# Mutating a minibinder against ORFF

The site on ORFF poses a problem of mixed chemistry. Its helices and loops set hydrophobic side chains among charged and polar ones, so a binder has to cover greasy surface without stranding polar groups away from water. The starting design is a helical minibinder of 90 residues. All structures and binding changes here come from a computational model, and none is measured.

Target: MLLTIRVPELNNKEFSFKDSTANIKMATRLMKKSFQDQVDAQEASEVSEENKDISKMSDEEYLQYQIEQNKKQIHTFDTELKSIDFTIEILGKILGLNKKDSSILEELSLTEIGELLAHVSFRLNNPGVSEDEYWDLQEVGSTKK

Starting binder: MNLVKEFLKASNEEFERRVREAFEDFEEDLREALEAGSEEEIAEAYRDLHIDLWLAIIKPAKNGYDLIAVQREAAVVNPIESARAYRGGR

Backbone model:
């Protein structure tokens, strides 16, 4: 079934893609990555809060603590970069973007990328919902169903 | 740091709220459809539940990218606070 969406982030251009198993798999992998990133962030936040008595550290303990914090931050940035690059690649494949439109995805904010992922994923998993109905659901979702 | 924790708490509460509201709305819609004896209204109640559950799933997935933005903001804004917490200020 051919789905058509309107993408505000790409100047309201319309794009068509099939509800193919390949597209569903790609969108599902992105959603899985998003949930995994939320789980990983929660775990990192809990560990960070449990060990915060740095005023009692020796100089050697503080140096080791700083090294460990820097390693965690480097890992976080690497994970984020990989997630962003993968998301842009997959969205470009699903939407069939040319090089011009693909480069515009890299100019979008993270929130805009997340909105586009949610939009594409929703339509792939709910092909009976029209594009107009999708936007009605987004507009009304803050006040009614 | 607290921004990340508060964002994750709010995101989990939103998911739970959306799922609870979807089933509450479904129970009301189904009851009304059964009282009307309308097979079309029964089918619509199930369709609306399916849509509502997918909206509950999609919203937290989107929030994963909002979380990355929060993490970047916290990391950039707090290097001075990290230095102050060490007392030496480095």
């Amino acid at each position: 079934m051919l789905l058509t969406i309107r993408v505000p982030e790409l100047n309201n251009k319309e794009f068509s893609f099939k509800d193919s198993t390949a597209n569903i798999k790609m969108a599902t992998r992105l959603m899985k990555k998003s949930f995994q990133d939320q789980v990983d962030a929660q775990e990192a936040s809990e560990v960070s809060e449990e060990n915060k008595d740095i005023s009692k550290m020796s100089d050697e303990e503080y140096l080791q603590y700083q090294i460990e914090q820097n390693k965690k931050q480097i890992h976080t940035f690497d994970t984020e970069l990989k997630s962003i690059d993968f998301t842009i690649e997959i969205l470009g494949k699903i939407l069939g973007l040319n090089k011009k439109d693909s480069s515009i995805l890299e100019e979008l904010s993270l929130t805009e990328i997340g909105e586009l992922l949610a939009h594409v994923s929703f339509r792939l998993n709910n092909p009976g919902v029209s594009e107009d109905e999708y936007w009605d659901l987004q507009e009304v979702g803050s006040t009614k169903k | 740091m607290n921004l990340v924790k508060e964002f994750l708490k709010a995101s989990n509460e939103e998911f739970e709220r959306r799922v609870r509201e979807a089933f509450e709305d479904f129970e009301e819609d189904l009851r009304e459809a059964l009282e009307a004896g309308s097979e079309e209204e029964i089918a619509e109640a199930y369709r609306d539940l399916h849509i509502d559950l997918w909206l509950a799933i999609i919203k937290p997935a989107k929030n994963g990218y909002d979380l990355i933005a929060v993490q970047r903001e916290a990391a950039v804004v707090n290097p001075i606070e990290s230095a102050r917490a060490y007392r030496g200020g480095r």

Every mutation is in the binder, and each mutant is compared with the template, the best design so far.

## D66E

D66, in helix 2, hydrogen-bonds to target T111. D66E: a far better binder, by prediction. The glutamate only grazes T111, but elsewhere binder R18, D29 and D48 gain contacts with target G141, K144 and T143, respectively. The benefit may therefore be indirect, through this target loop. D66E joins the template.

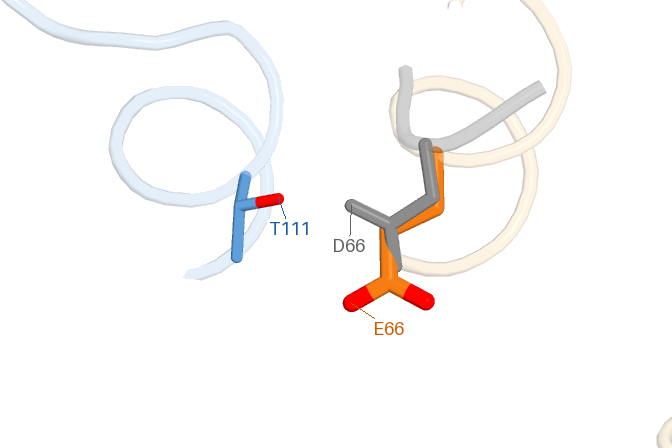
D66E beside target T111, with the old side chain gray, the new one orange and target residues blue. Here and below, any dashes link polar atoms that lie close in one sampled model; a bond that most other predictions lack is treated as absent in the text.

## I57F/Y86D

I57 in helix 2 brushes target M31 and F35, and Y86 in helix 3 brushes target S55. For this mutant, we'd expect weaker binding than the template's. The phenylalanine settles against M31 and F35, but the aspartate finds no partner and binder D29 loses its salt bridge to target K144. The added packing apparently fails to compensate.

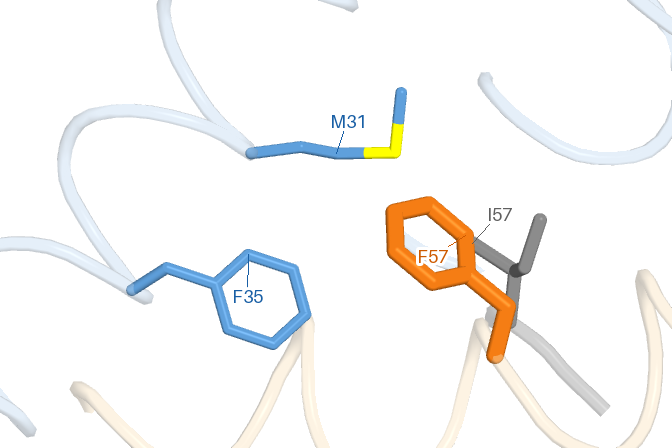
I57F with target M31 and F35.

## G64N/Q71L

In helix 2, the G64 backbone hydrogen-bonds to target S34, while Q71 skims target A41 and E80. The mutant should bind far less tightly than the template. The asparagine meets target S34 and bonds to D37, the leucine makes no lasting contact, and helix 1 trades some contacts for others. These changes don't explain so large a drop.

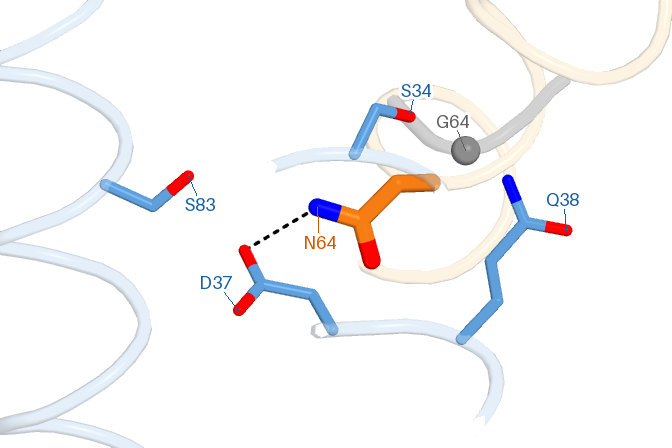
G64N among target S34, D37, Q38 and S83.

## H50N

H50, in helix 2, hydrogen-bonds to target N126 and the backbone of N125. Note: H50N is expected to weaken the complex. Asparagine keeps only the bond to N126, probably because it is too short to bridge both partners.

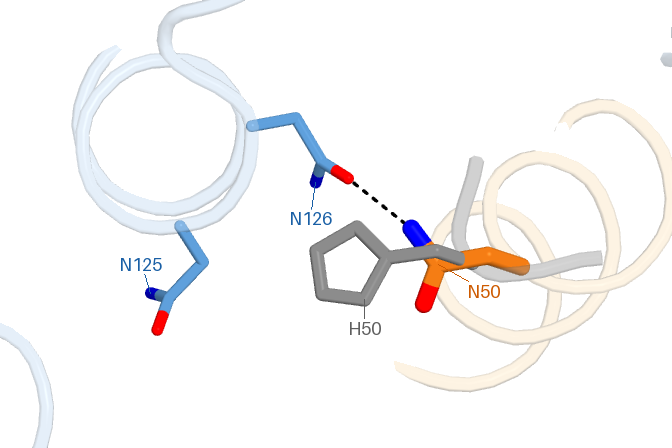
H50N beside target N125 and N126.

## D52S

D52, in helix 2, rests against target T143 and hydrogen-bonds to its side chain and backbone. D52S: a worse predicted binder. Serine lets go of T143, and binder D25, D29 and D48 lose their hold on the same loop. The carboxylate likely anchors that loop in a way a short hydroxyl cannot.

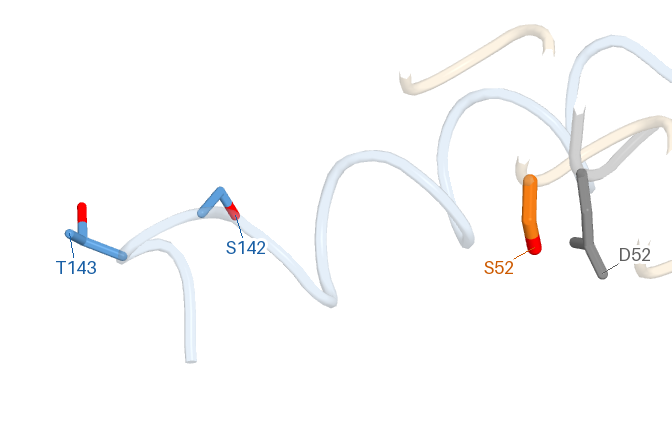
D52S with target S142 and T143.

## A61I/G64H

Both helix 2 residues hydrogen-bond to target S34 through their backbones, and A61 also lies against target M31 and F35. Here we'd expect stronger binding than the template's. The isoleucine contacts target M31 and L117, while the histidine lies along target S34 and D37 and bonds to S83. Binder K62 also gains a bond to target Q138. Either larger side chain could be helping by reaching new partners, and both enter the template.

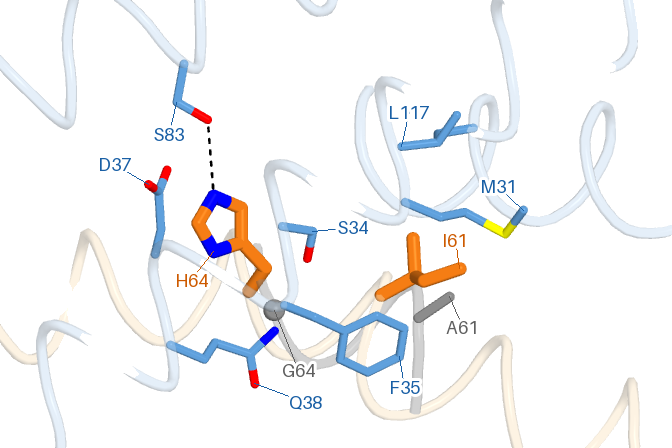
A61I/G64H among target M31, S34, F35, D37, S83 and L117.

## A83E/Y86F

In helix 3, the A83 backbone bonds to target Y62, while Y86 leans on target Y62 and hydrogen-bonds to D59. This mutant should bind less tightly than the template. The glutamate only skims Y62, and the phenylalanine disengages. Losing the tyrosine hydroxyl may matter in this pose, but the two mutations aren't separated.

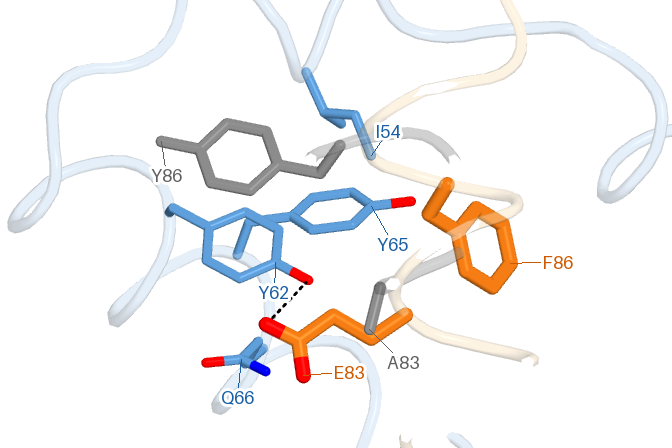
A83E/Y86F near target I54, Y62, Y65 and Q66, with the old binder laid onto the new pose.

## W54N/K62E

In helix 2, W54 nestles against target M31, F122, N125 and N126. Binder K62 forms a salt bridge with target E115 and a hydrogen bond with Q138. Note: the pair is expected to weaken the complex greatly. The asparagine retains only F122 and N126, and the glutamate puts negative charge beside E115. Lost burial and charge repulsion are both plausible causes.

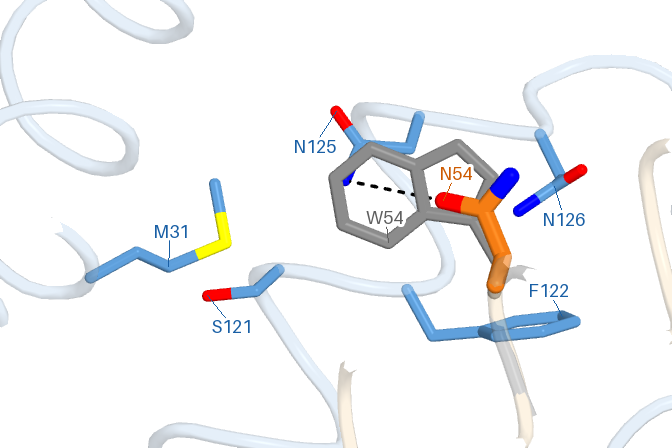
W54N among target M31, S121, F122, N125 and N126.

## P60R/I61A/H64G/A83E

P60, in helix 2, touches target F35 and bonds through its backbone to target Q38. Binder I61 (against target M31 and L117) and H64 (against target S34, D37 and S83) revert to their starting residues, and A83, whose backbone bonds to target Y62, becomes glutamate. The prediction for all four together: a better binder.

The arginine keeps the proline's contacts, A61 regains its backbone bond to target S34, G64 makes only light contact, and E83 meets target I54. Elsewhere, binder S11, D29 and D52 gain contacts with target Q38, K144 and S142, respectively. These may account for the gain, though no single mutation can be credited. This mutant becomes the template.

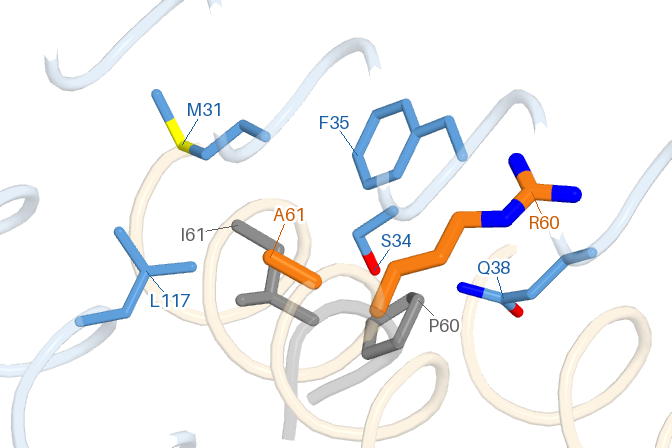
I61A and P60R with target M31, S34, F35, Q38 and L117.

## Y86N

In this template, Y86 of helix 3 has no stable partner. For Y86N, we'd expect binding on par with the template's. Asparagine is equally unengaged, which probably explains the indifference. The template keeps its tyrosine.

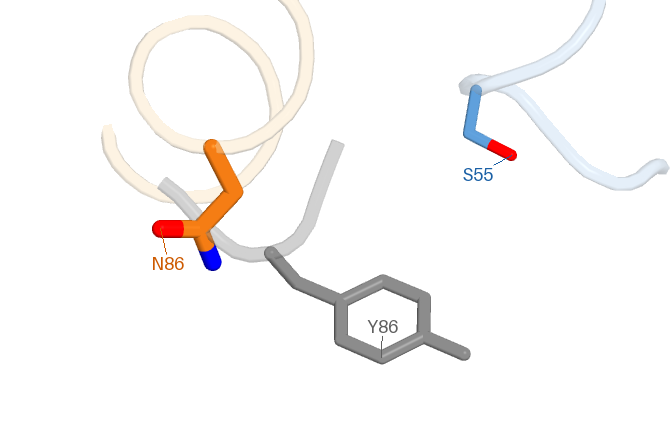
Y86N near target S55.

## H50T/I51R/I68Y/R87M

In helix 2, H50 bonds to target N125 and N126, I51 sits against target F122, V129, L137 and T143, and I68 touches target E80, I84 and L110. R87, in helix 3, grips target I54, S55, M57, D59 and Y62. The mutant should bind far less tightly than the template.

The threonine loses the histidine's bonds, and the methionine keeps only I54. The arginine pairs with target E133 and the tyrosine bonds to target D37. The lost histidine bonds, as with H50N, and a charge placed on a hydrophobic patch may outweigh these additions.

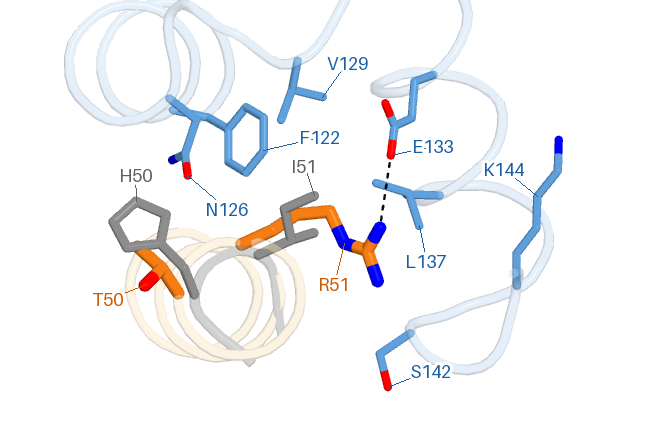
I51R and H50T with target F122, N126, V129, E133 and L137.

## D29E/A61Y/Y65R/R87L

D29 in helix 1 pairs with target K144. In helix 2, A61 meets target M31 and S34, while Y65 bonds to target T87 and covers I113, G114 and L117. Binder R87 holds the stretch around target D59. We'd expect this mutant's binding to be weaker than the template's. The new tyrosine reaches target G114 and L117, but R65 makes only glancing contacts, and E29 and L87 detach. Losing the Y65 ring and hydroxyl is one plausible cause.

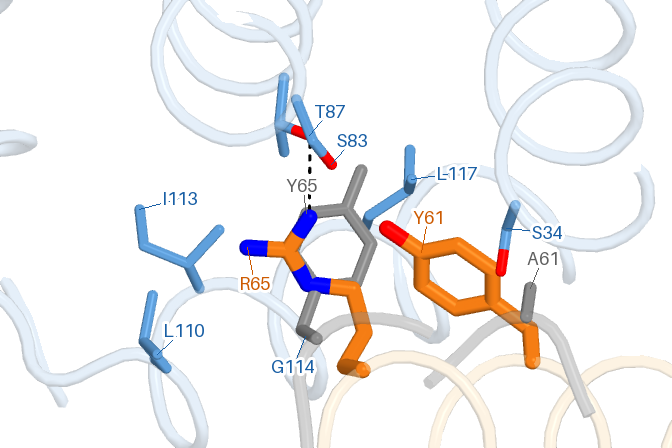
Y65R and A61Y among target S34, T87, I113, G114 and L117.

## E28I/Y86Q

E28 in helix 1 forms a salt bridge with target K144, while Y86 in helix 3 is free. This mutant should bind about as well as the template. The isoleucine gives up the bridge, and the glutamine grazes target I54 and S55. The bridge seems dispensable, perhaps because binder D29 also pairs with that lysine. Neither mutation is kept.

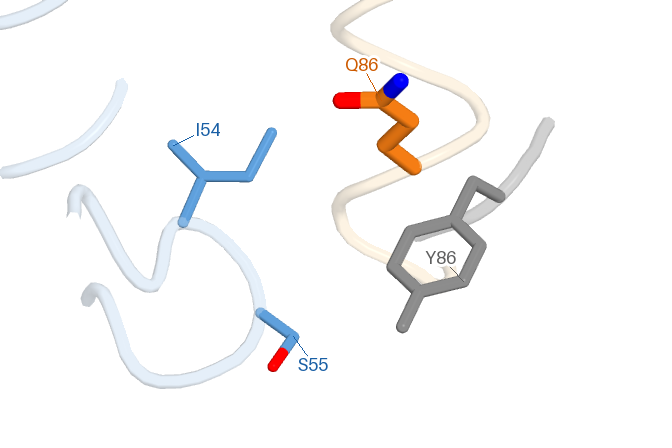
Y86Q near target I54 and S55.

## D48K/D52S/L67I/Y86R

In helix 2, D48 touches target T143, D52 holds target S142 and T143, and L67 lies against target Q38 and A41. Binder Y86 is unengaged. Note: this set is expected to weaken the complex. K48, S52 and R86 find no steady partners, and I67 only skims target A41. Binder R18 and D25 also release the target loop, so the damage probably echoes that of D52S alone.

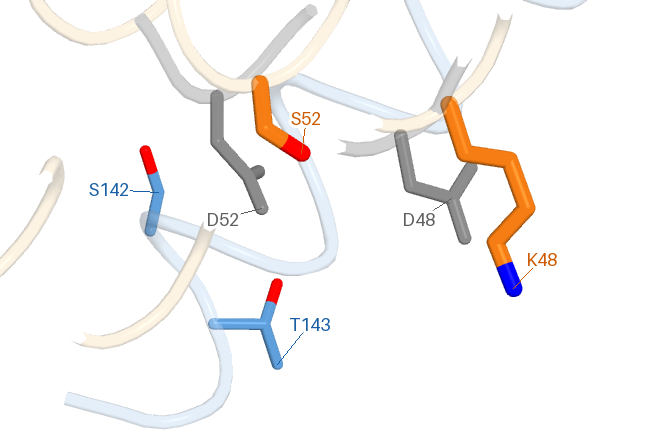
D52S and D48K with target S142 and T143.

## D52K/I58F

In helix 2, D52 holds target S142 and T143, and I58 rests on target A118 and F122. D52K/I58F: a far worse binder in the model. The phenylalanine adds contacts with target M31, S121 and N125, but the lysine leaves the loop, as do binder R18 and D25. The lost anchor is a likely contributor, and crowding by the ring can't be excluded.

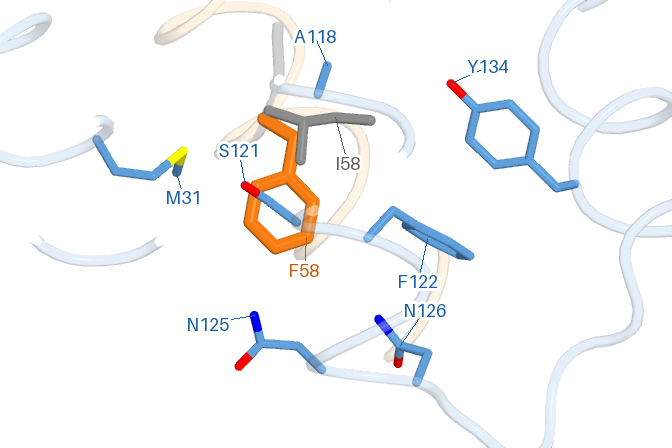
I58F among target M31, A118, S121, F122 and N125.

## H50I/A61G/K62R/E83D

In helix 2, H50 bonds to target N125 and N126, A61 meets target M31 and S34, and K62 pairs with target E115. E83, in helix 3, touches target I54. We'd expect far weaker binding than the template's. The model cannot place this mutant reliably, so its contacts can't be read. Isoleucine's inability to hydrogen-bond through its side chain and glycine's tendency to loosen helices are possible reasons.

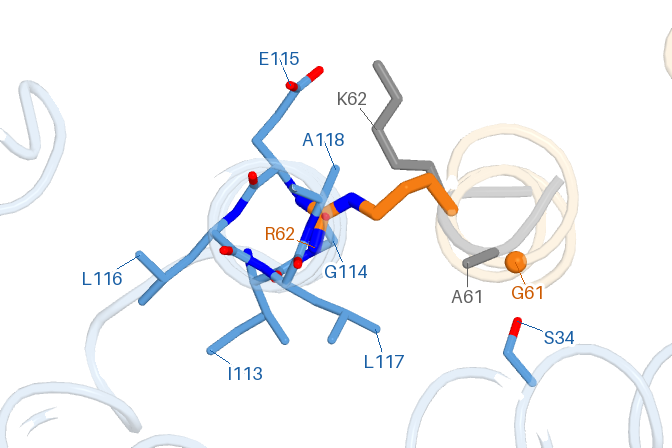
K62R and A61G near target S34, G114, E115 and A118, with the mutant laid onto the template's pose.

## D25S/R87D

D25 in helix 1 touches target K144. R87 in helix 3 pairs with target D59, bonds to the backbones of target I54 and M57, and touches S55 and Y62. The mutant should bind about as well as the template. The serine still meets K144, while the aspartate loses all of the arginine's contacts. Those contacts apparently contribute little, unless D25S offsets their loss. The template stands.

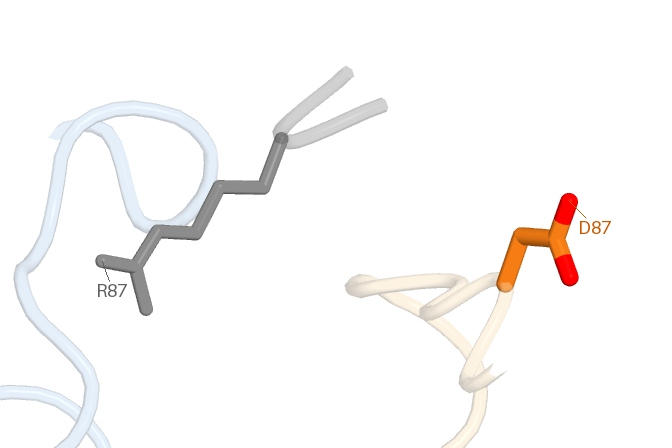
R87D, with the old binder laid onto the new pose and no target residue close enough to draw.

## The best design overall

The best design carries P60R/D66E/A83E and is predicted to bind far better than the start, with a confidently modelled interface.

Final binder: MNLVKEFLKASNEEFERRVREAFEDFEEDLREALEAGSEEEIAEAYRDLHIDLWLAIIKRAKNGYELIAVQREAAVVNPIESERAYRGGR

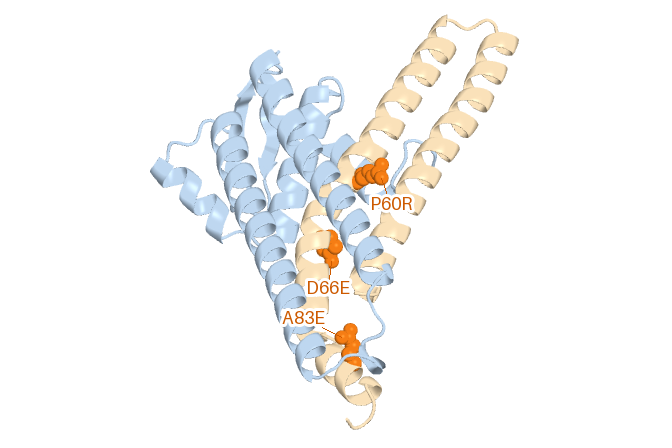
The final complex, with the target pale blue, the binder pale orange and the side chains of P60R/D66E/A83E as orange spheres.

## What ORFF wants from a binder

The predictions favor an interface carried by binder helix 2. Hydrophobic I51, W54, L55 and I58 cover the patch around target F122, and aromatic Y65 lies over target L117 while bonding to T87. Beside them, the favored polar residues are H50, bridging target N125 and N126, D52, holding target T143, and positive K62, facing target E115. Glutamate is preferred to aspartate at binder position 66, despite little direct contact. Single mutations support the choices at 50, 52 and 66, while the rest are inferred from contacts or combined mutations.

The predictions disfavor shortening H50 or removing the D52 carboxylate. Mutants that shrink W54, put arginine at 51 or 65, or make 62 acidic also fare worse, though always alongside other changes. Binder positions 61 and 64 can accept some larger residues, and 25, 28, 86 and 87 look tolerant in the final design. Extra contacts alone are a poor guide: phenylalanine at 57 or 58 adds packing, yet both mutants are predicted to bind more weakly as their hold on the target's G141–K144 loop slips.